Designing a minibinder for a Kribbella DUF2188 domain-containing protein

Our target is the DUF2188 domain-containing protein from Kribbella: MDDVETYYDDGEWKCRWVNGREPFASGTDMSRLIAQGATVAHWYAVDHIIRDADGAIIERNSYRNAGDCSEPLLDSHRKSATPRRASA

Our starting binder is: SEEEERLIIAQILAAFQDIAYNGEDYEKNKRYFRNLIERALELGMKELLKKDLKRMVKYFGKETGVDEEEYDEELKEIIRKVIDQ

Structure prediction before any mutation:
Amino acid sequence: MDDVETYYDDGEWKCRWVNGREPFASGTDMSRLIAQGATVAHWYAVDHIIRDADGAIIERNSYRNAGDCSEPLLDSHRKSATPRRASA
Amino acid sequence: SEEEERLIIAQILAAFQDIAYNGEDYEKNKRYFRNLIERALELGMKELLKKDLKRMVKYFGKETGVDEEEYDEELKEIIRKVIDQ
Repeated sequence: MDDVETYYDDGEWKCRWVNGREPFASGTDMSRLIAQGATVAHWYAVDHIIRDADGAIIERNSYRNAGDCSEPLLDSHRKSATPRRASA
Repeated sequence: SEEEERLIIAQILAAFQDIAYNGEDYEKNKRYFRNLIERALELGMKELLKKDLKRMVKYFGKETGVDEEEYDEELKEIIRKVIDQ
């Protein structure tokens, strides 16, 4: 199973499967793309590789020992996060 | 293909996370999520998506403290189209 990486390319932050041809997420907020990459890596129990804008690996988190994704990824999702409730 | 299905599931998971965490573009994120779901259904992924979407609702319910019952009606409709047919 390929690992997940969060990386900078073409003016945006992106997430992809390592060796994947297409990203599955992109955007301008690094923290959000780190959170999205972490969630997918946790879901599939693989490593999450985080690269800086120059392409250097600055962090590597392993979820291979997590087993099921039954435990929340609280810390990696907390930035700017306020749970959405229906306003109507 | 299995590779293609995995890509689509990852896209849906990422999109669901954007919806769950009250981004600035909630209505846009919700529309993107709907489009991904519709594409997955057109590709015949309903049974796979049904399993994973149920798991996603539970996962994000634990993360956010917001149960599916509290979602707006449009979001509930999108989810129930997959789970309940």

Every structure and every effect on binding here comes from computation, and none from experiment.

1. The variant D18T, A20W, V66D is predicted to reduce affinity compared with the working design, for now our starting binder. On the binder's first helix, Asp18 forms a salt bridge with target Arg32 and a hydrogen bond with target Gln36. Neutral threonine keeps only the hydrogen bond. The other two positions hardly reach the target, so the lost charge pair is a plausible, though untested, cause.

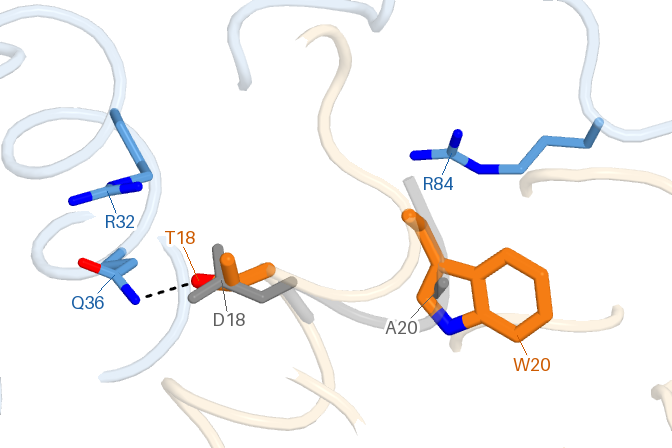
D18T and A20W with target Arg32, Gln36 and Arg84, showing old side chains in gray, new ones in orange and target residues in blue. Each close-up shows one of several predicted models, with close polar atoms joined by dashes; a bond that most other predictions lack is treated as absent in the text.

2. Y26N against the working design is a predicted tie. Tyr26, on the binder's second helix, only grazes target Arg84, and asparagine makes no lasting contact. Although the binder shifts, the ring appears dispensable here. We keep the working design.

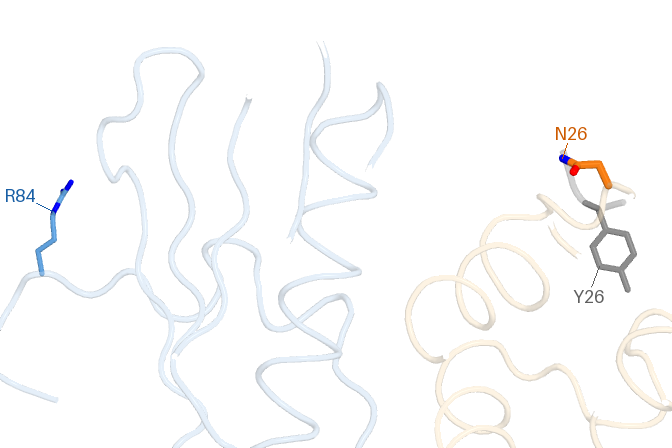
Y26N with target Arg84.

3. With Y21I, modelled affinity roughly matches the working design's. The binder's Tyr21 rests against target His77, and isoleucine gives that up, suggesting the contact is worth little. Tyrosine stays.

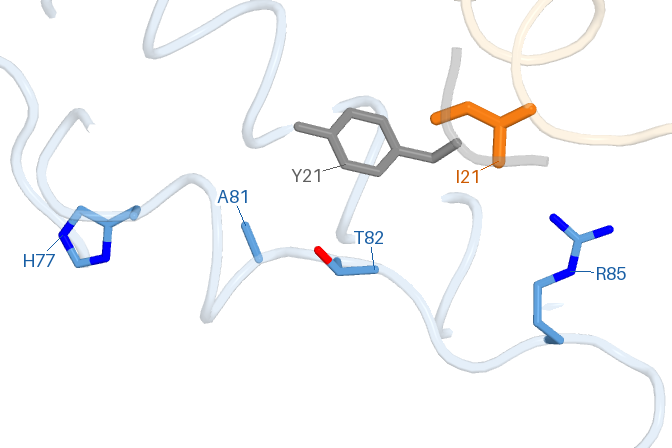
Y21I with target His77, Ala81, Thr82 and Arg85.

4. A10S is predicted to enhance affinity over the working design. Ala10, on the binder's first helix, nestles among target Trp17, Phe24 and Val40. Serine still fits against Phe24 and Val40 and adds a hydrogen bond to Trp17. The likely lesson is that a small hydroxyl can pay off in greasy surroundings when it has a partner. Binder Arg6 also gains a salt bridge to target Asp2. This variant becomes the working design.

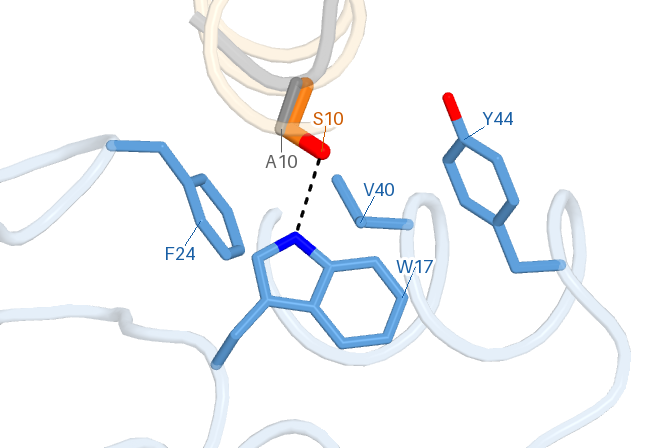
A10S with target Trp17, Phe24, Val40 and Tyr44.

5. For R55Y, the predicted advantage goes to the working design. Arginine and tyrosine both lie against target Trp43 from the binder's third helix, but binder Tyr59 loses touch with target Thr39, and binder Tyr26 with target Arg84. Perhaps arginine's flexible, positively charged side chain suits the tryptophan ring better than another aromatic does.

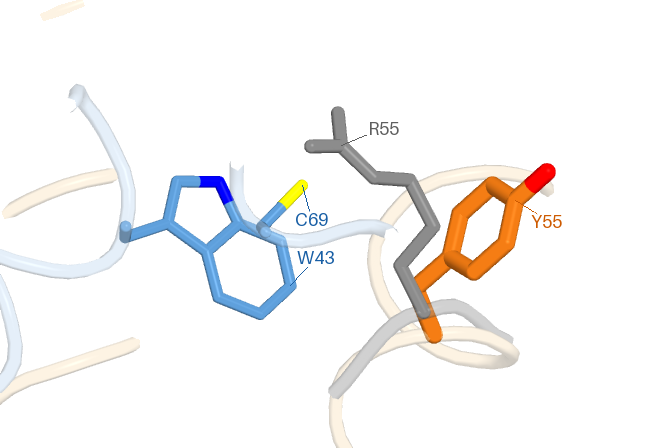
R55Y with target Trp43 and Cys69.

6. With L7K, A14L and Y26H, computed affinity falls below the working design's. Binder Lys7 gains a salt bridge to target Glu22, while binder His26 lets go of target Arg84. Leucine at 14 spreads across target Phe24, Gln36, Thr39 and Val40, but alanine's backbone hydrogen bond to Gln36 disappears, as does the bond from binder Asp18. Extra bulk may be crowding out those polar contacts.

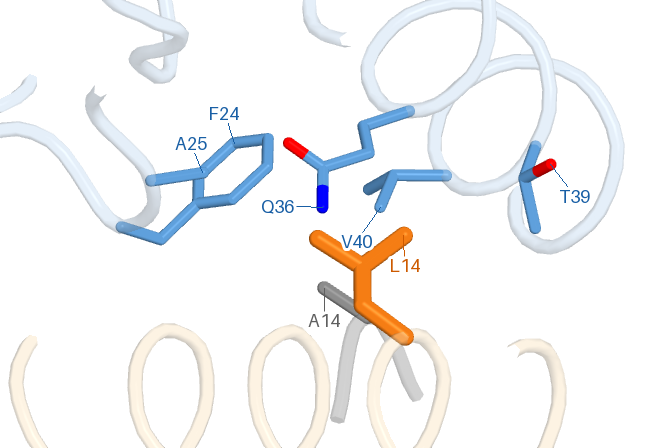
A14L with target Phe24, Ala25, Gln36, Thr39 and Val40.

7. The variant A20V, D52Y, D72E is predicted to bind more weakly than the working design. Binder positions 20 and 72 remain on the fringe, and tyrosine at 52 leans on target Trp43 just as aspartate does. The contacts don't explain this loss.

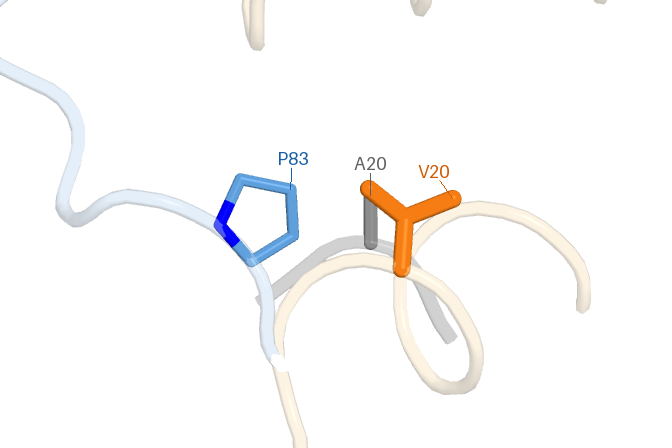
A20V with target Pro83.

8. Y21N and the working design come out about even in predicted binding. The binder's Tyr21 now lies against target Ala81, whereas asparagine merely brushes target Thr82. A small polar residue seems to serve as well as the ring, and we leave it unchanged.

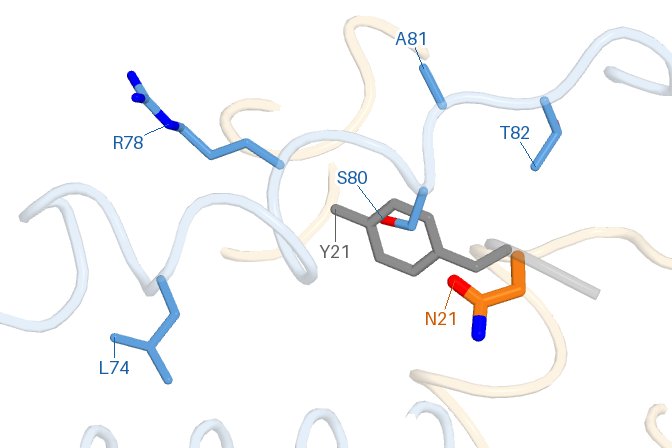
Y21N with target Leu74, Arg78, Ser80, Ala81 and Thr82.

9. With L7V, L13Q and R55M, modelled affinity drops far below the working design's. Binder Leu13 sits against target Thr39, Val40 and Trp43, and polar glutamine retains only Trp43. The shorter Val7 no longer reaches target Phe24, while Met55 stays on Trp43. Hydrogen bonds from binder Ala14 and Asp18 to target Gln36 also go. Thinner hydrophobic packing probably matters, though we cannot single out a replacement.

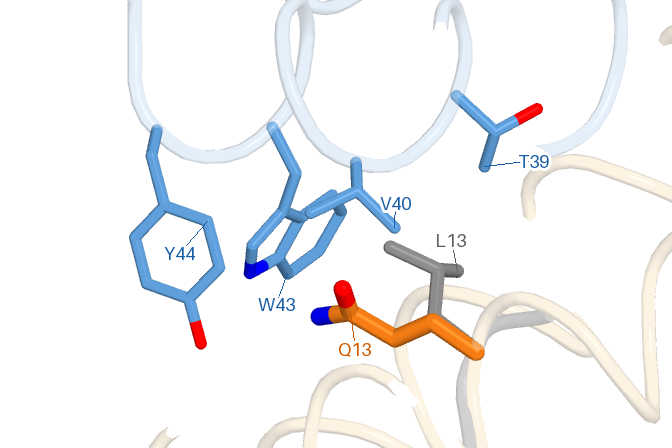
L13Q with target Thr39, Val40, Trp43 and Tyr44.

10. The variant R55F, M56V, K62Q is predicted to reduce affinity sharply relative to the working design. Binder Phe55 and Val56 still touch target Trp43, but Gln62 lacks lysine's hydrogen bond to the backbone of target Ser70. The binder moves, pulling its Leu13 off target Thr39 and Val40. Changes on the third helix can apparently unseat the first.

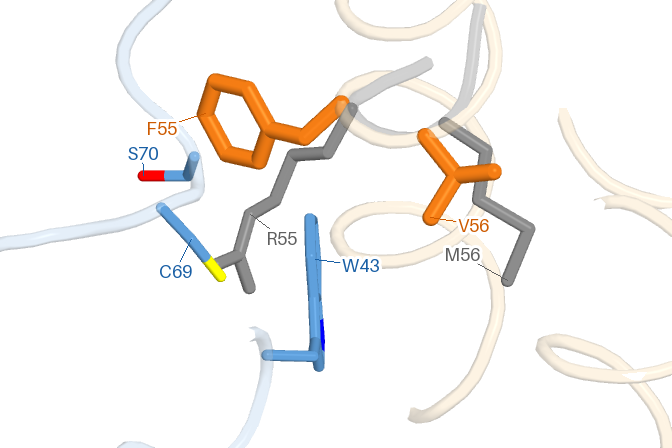
R55F and M56V with target Trp43, Cys69 and Ser70.

11. For L13M, Y21R and F60H, predicted binding favors the working design by a wide margin. The binder repositions, and its Met13 only skims target Thr39 and Val40, leaving Trp43 altogether. Its Arg21 and His60 offer almost no contact. Methionine is hydrophobic too, so shape may count at position 13, although the accompanying replacements cloud that reading.

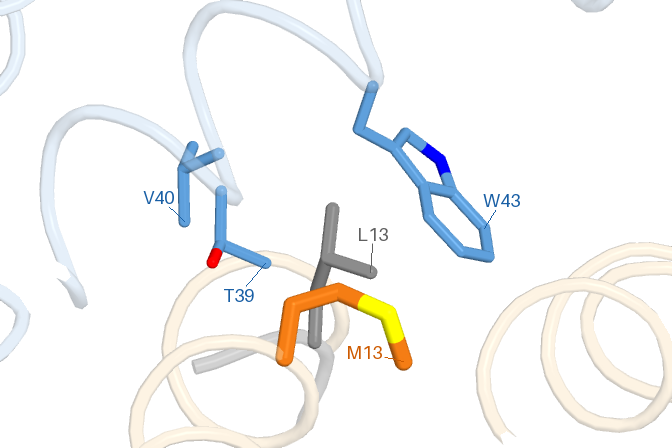
L13M with target Thr39, Val40 and Trp43.

12. With E3K, expected affinity stays level with the working design's. Glu3, near the start of the binder, has no persistent partner, while lysine forms a salt bridge with target Asp2. Pairs near chain ends may be too mobile and exposed to help. We retain glutamate.

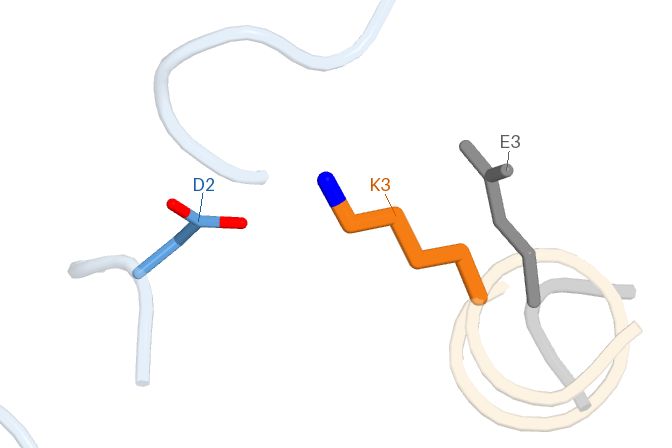
E3K with target Asp2.

13. The variant L13K, M56V, Y59L is predicted to bind far more weakly than the working design. No reliable bound arrangement emerges, so we can only consider what is removed. Binder Leu13, Met56 and Tyr59 all touch target Trp43, and Tyr59 also covers target Thr39, His42 and Cys69. Putting a charge into this cluster while shrinking its other members plausibly dismantles it.

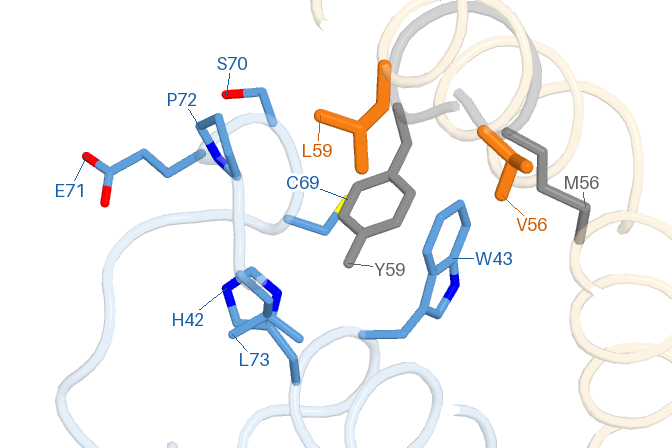
Y59L and M56V, laid onto the working design's pose, with target His42, Trp43, Cys69 and Pro72.

14. L7Y, Q11H and A20F together draw with the working design in predicted binding. Binder Tyr7 and His11 keep the old packing and add hydrogen bonds to the backbone of target Pro23 and Phe24, respectively. Binder Phe20 settles against target Pro83 and Ala86. Losses elsewhere, including the bridge from binder Arg6 to target Asp2, may offset these gains. We carry none of them forward.

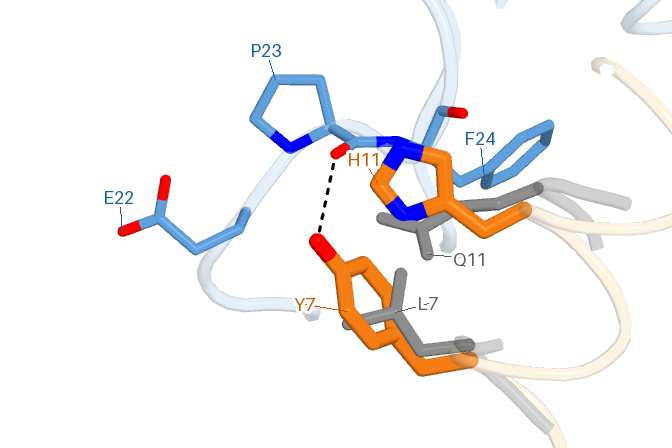
L7Y and Q11H with target Glu22, Pro23 and Phe24.

15. With L7M, K62R and D72P, computed affinity decreases relative to the working design. Binder Met7 extends its packing to target Pro23, but Arg62 drops the backbone bond to target Ser70, and Pro72 gives up what little contact aspartate has. The binder slides, breaking hydrogen bonds from its Ala14 to target Gln36 and its Gln17 to target Thr39, which may account for the decline.

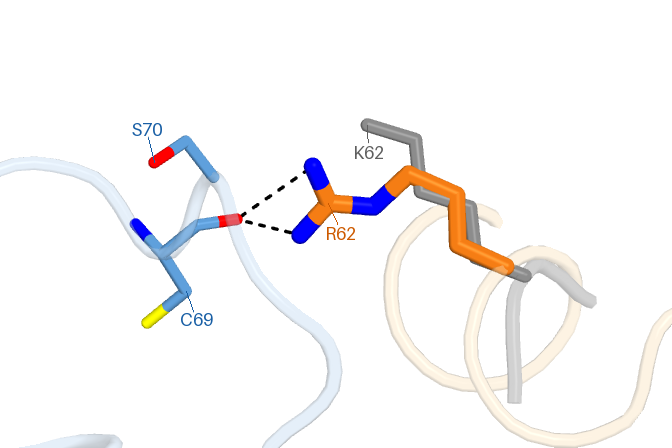
K62R with target Cys69 and Ser70.

16. The variant S10Q, R55W, E63F is predicted to reduce affinity greatly compared with the working design. Its placement on the target is too uncertain to read contacts from. Glutamine may be too long for the niche binder Ser10 fills beside target Trp17. However, the binder also loses Arg55, which lies on target Trp43, and Glu63, which bonds to the backbone of target Leu73.

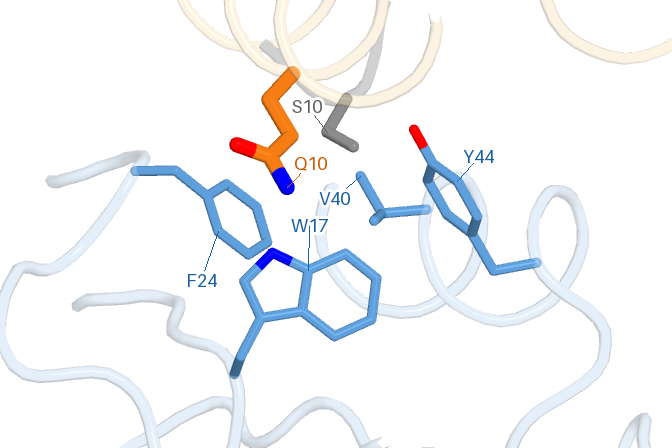
S10Q with target Trp17, Phe24, Val40 and Tyr44.

17. Y21M against the working design is a tie in modelled binding. Methionine abandons the binder's contact with target Ala81 at no evident cost, in keeping with isoleucine and asparagine here. We keep tyrosine.

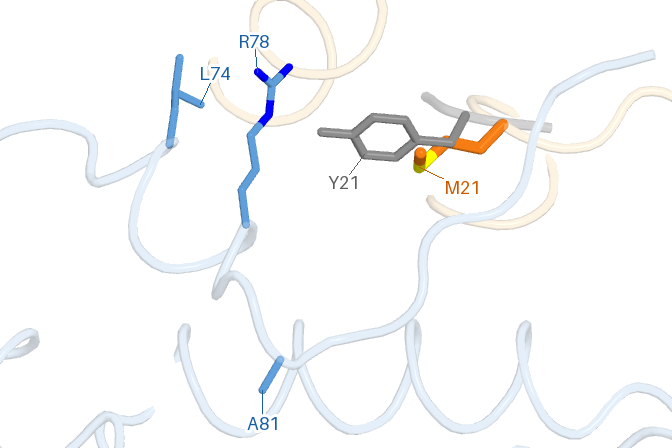
Y21M with target Leu74, Arg78 and Ala81.

18. With I8L, L13I and D52N, predicted affinity rises above the working design's. Binder position 8 stays clear of the target. Ile13 gives up target Thr39 but holds both Val40 and Trp43, which neither glutamine nor methionine manages. Binder Asn52 hydrogen-bonds to Trp43, where aspartate simply rests against it. Branched hydrophobic packing beside a neutral polar partner may suit this tryptophan, but no replacement is tested alone. We adopt all three into the working design.

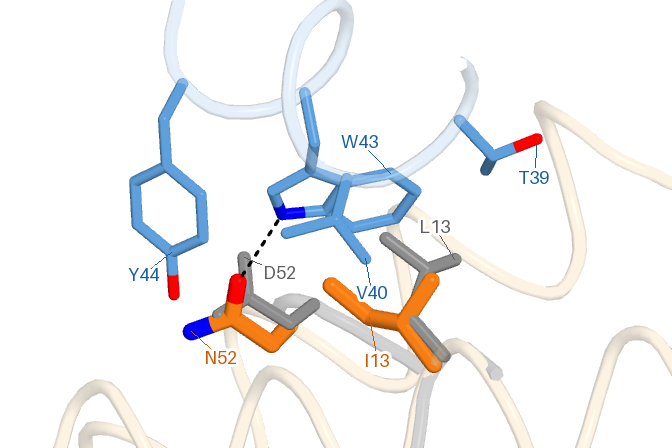
L13I and D52N with target Thr39, Val40, Trp43 and Tyr44.

19. The variant Y21F, K62G, E70Q is predicted to reduce affinity compared with the working design. None of these binder positions engages the target consistently, before or after, so contacts offer no explanation. Glycine might loosen the third helix, but that is conjecture.

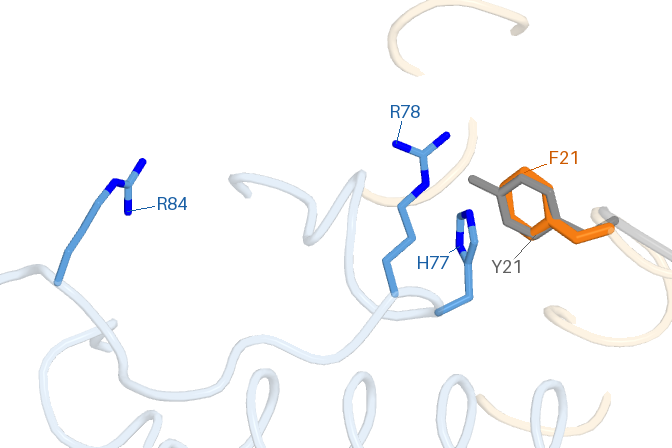
Y21F with target His77, Arg78 and Arg84.

Our best design is therefore variant 18, which carries I8L, A10S, L13I and D52N and is predicted to bind better than the starting binder: SEEEERLLISQIIAAFQDIAYNGEDYEKNKRYFRNLIERALELGMKELLKKNLKRMVKYFGKETGVDEEEYDEELKEIIRKVIDQ

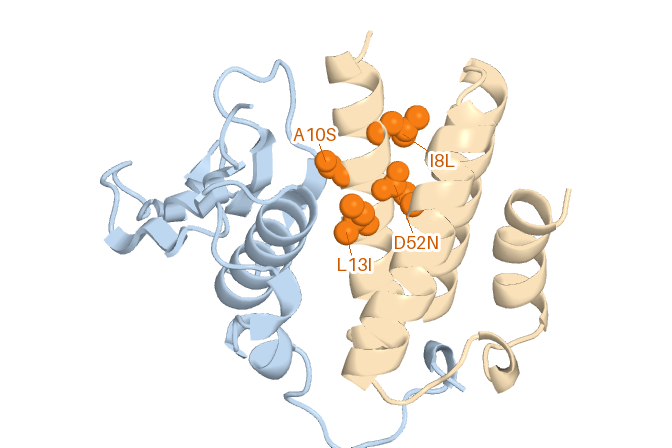
The whole final complex, with the target in pale blue, the binder in pale orange and side chains that differ from the start as orange spheres.

So what does this target want? The predictions favor a binder whose first helix lies across target Trp17, Phe24 and Val40. That means a small hydrogen-bonding serine at binder position 10, the only gain traced to a single replacement, and a branched hydrophobe at 13. Binder Leu7 and Gln11 cover Phe24, with some apparent room for alternatives. Polar contacts flank this patch: binder Arg6 pairs with target Asp2, small Ala14 sits against target Gln36, Gln17 bonds to target Thr39, and acidic Asp18 meets target Arg32.

On the third helix, the predictions favor surrounding target Trp43 with polar Asn52, Arg55, hydrophobic Met56 and aromatic Tyr59. They argue against tyrosine at 55 and, less directly because the replacements come in groups, against other substitutes for Arg55, long or polar side chains at 13, bulk at 10 or 14, and shrinking 56 or 59. Binder positions 3, 21 and 26 tolerate the single replacements tried, and added contacts alone are no promise of better predicted binding.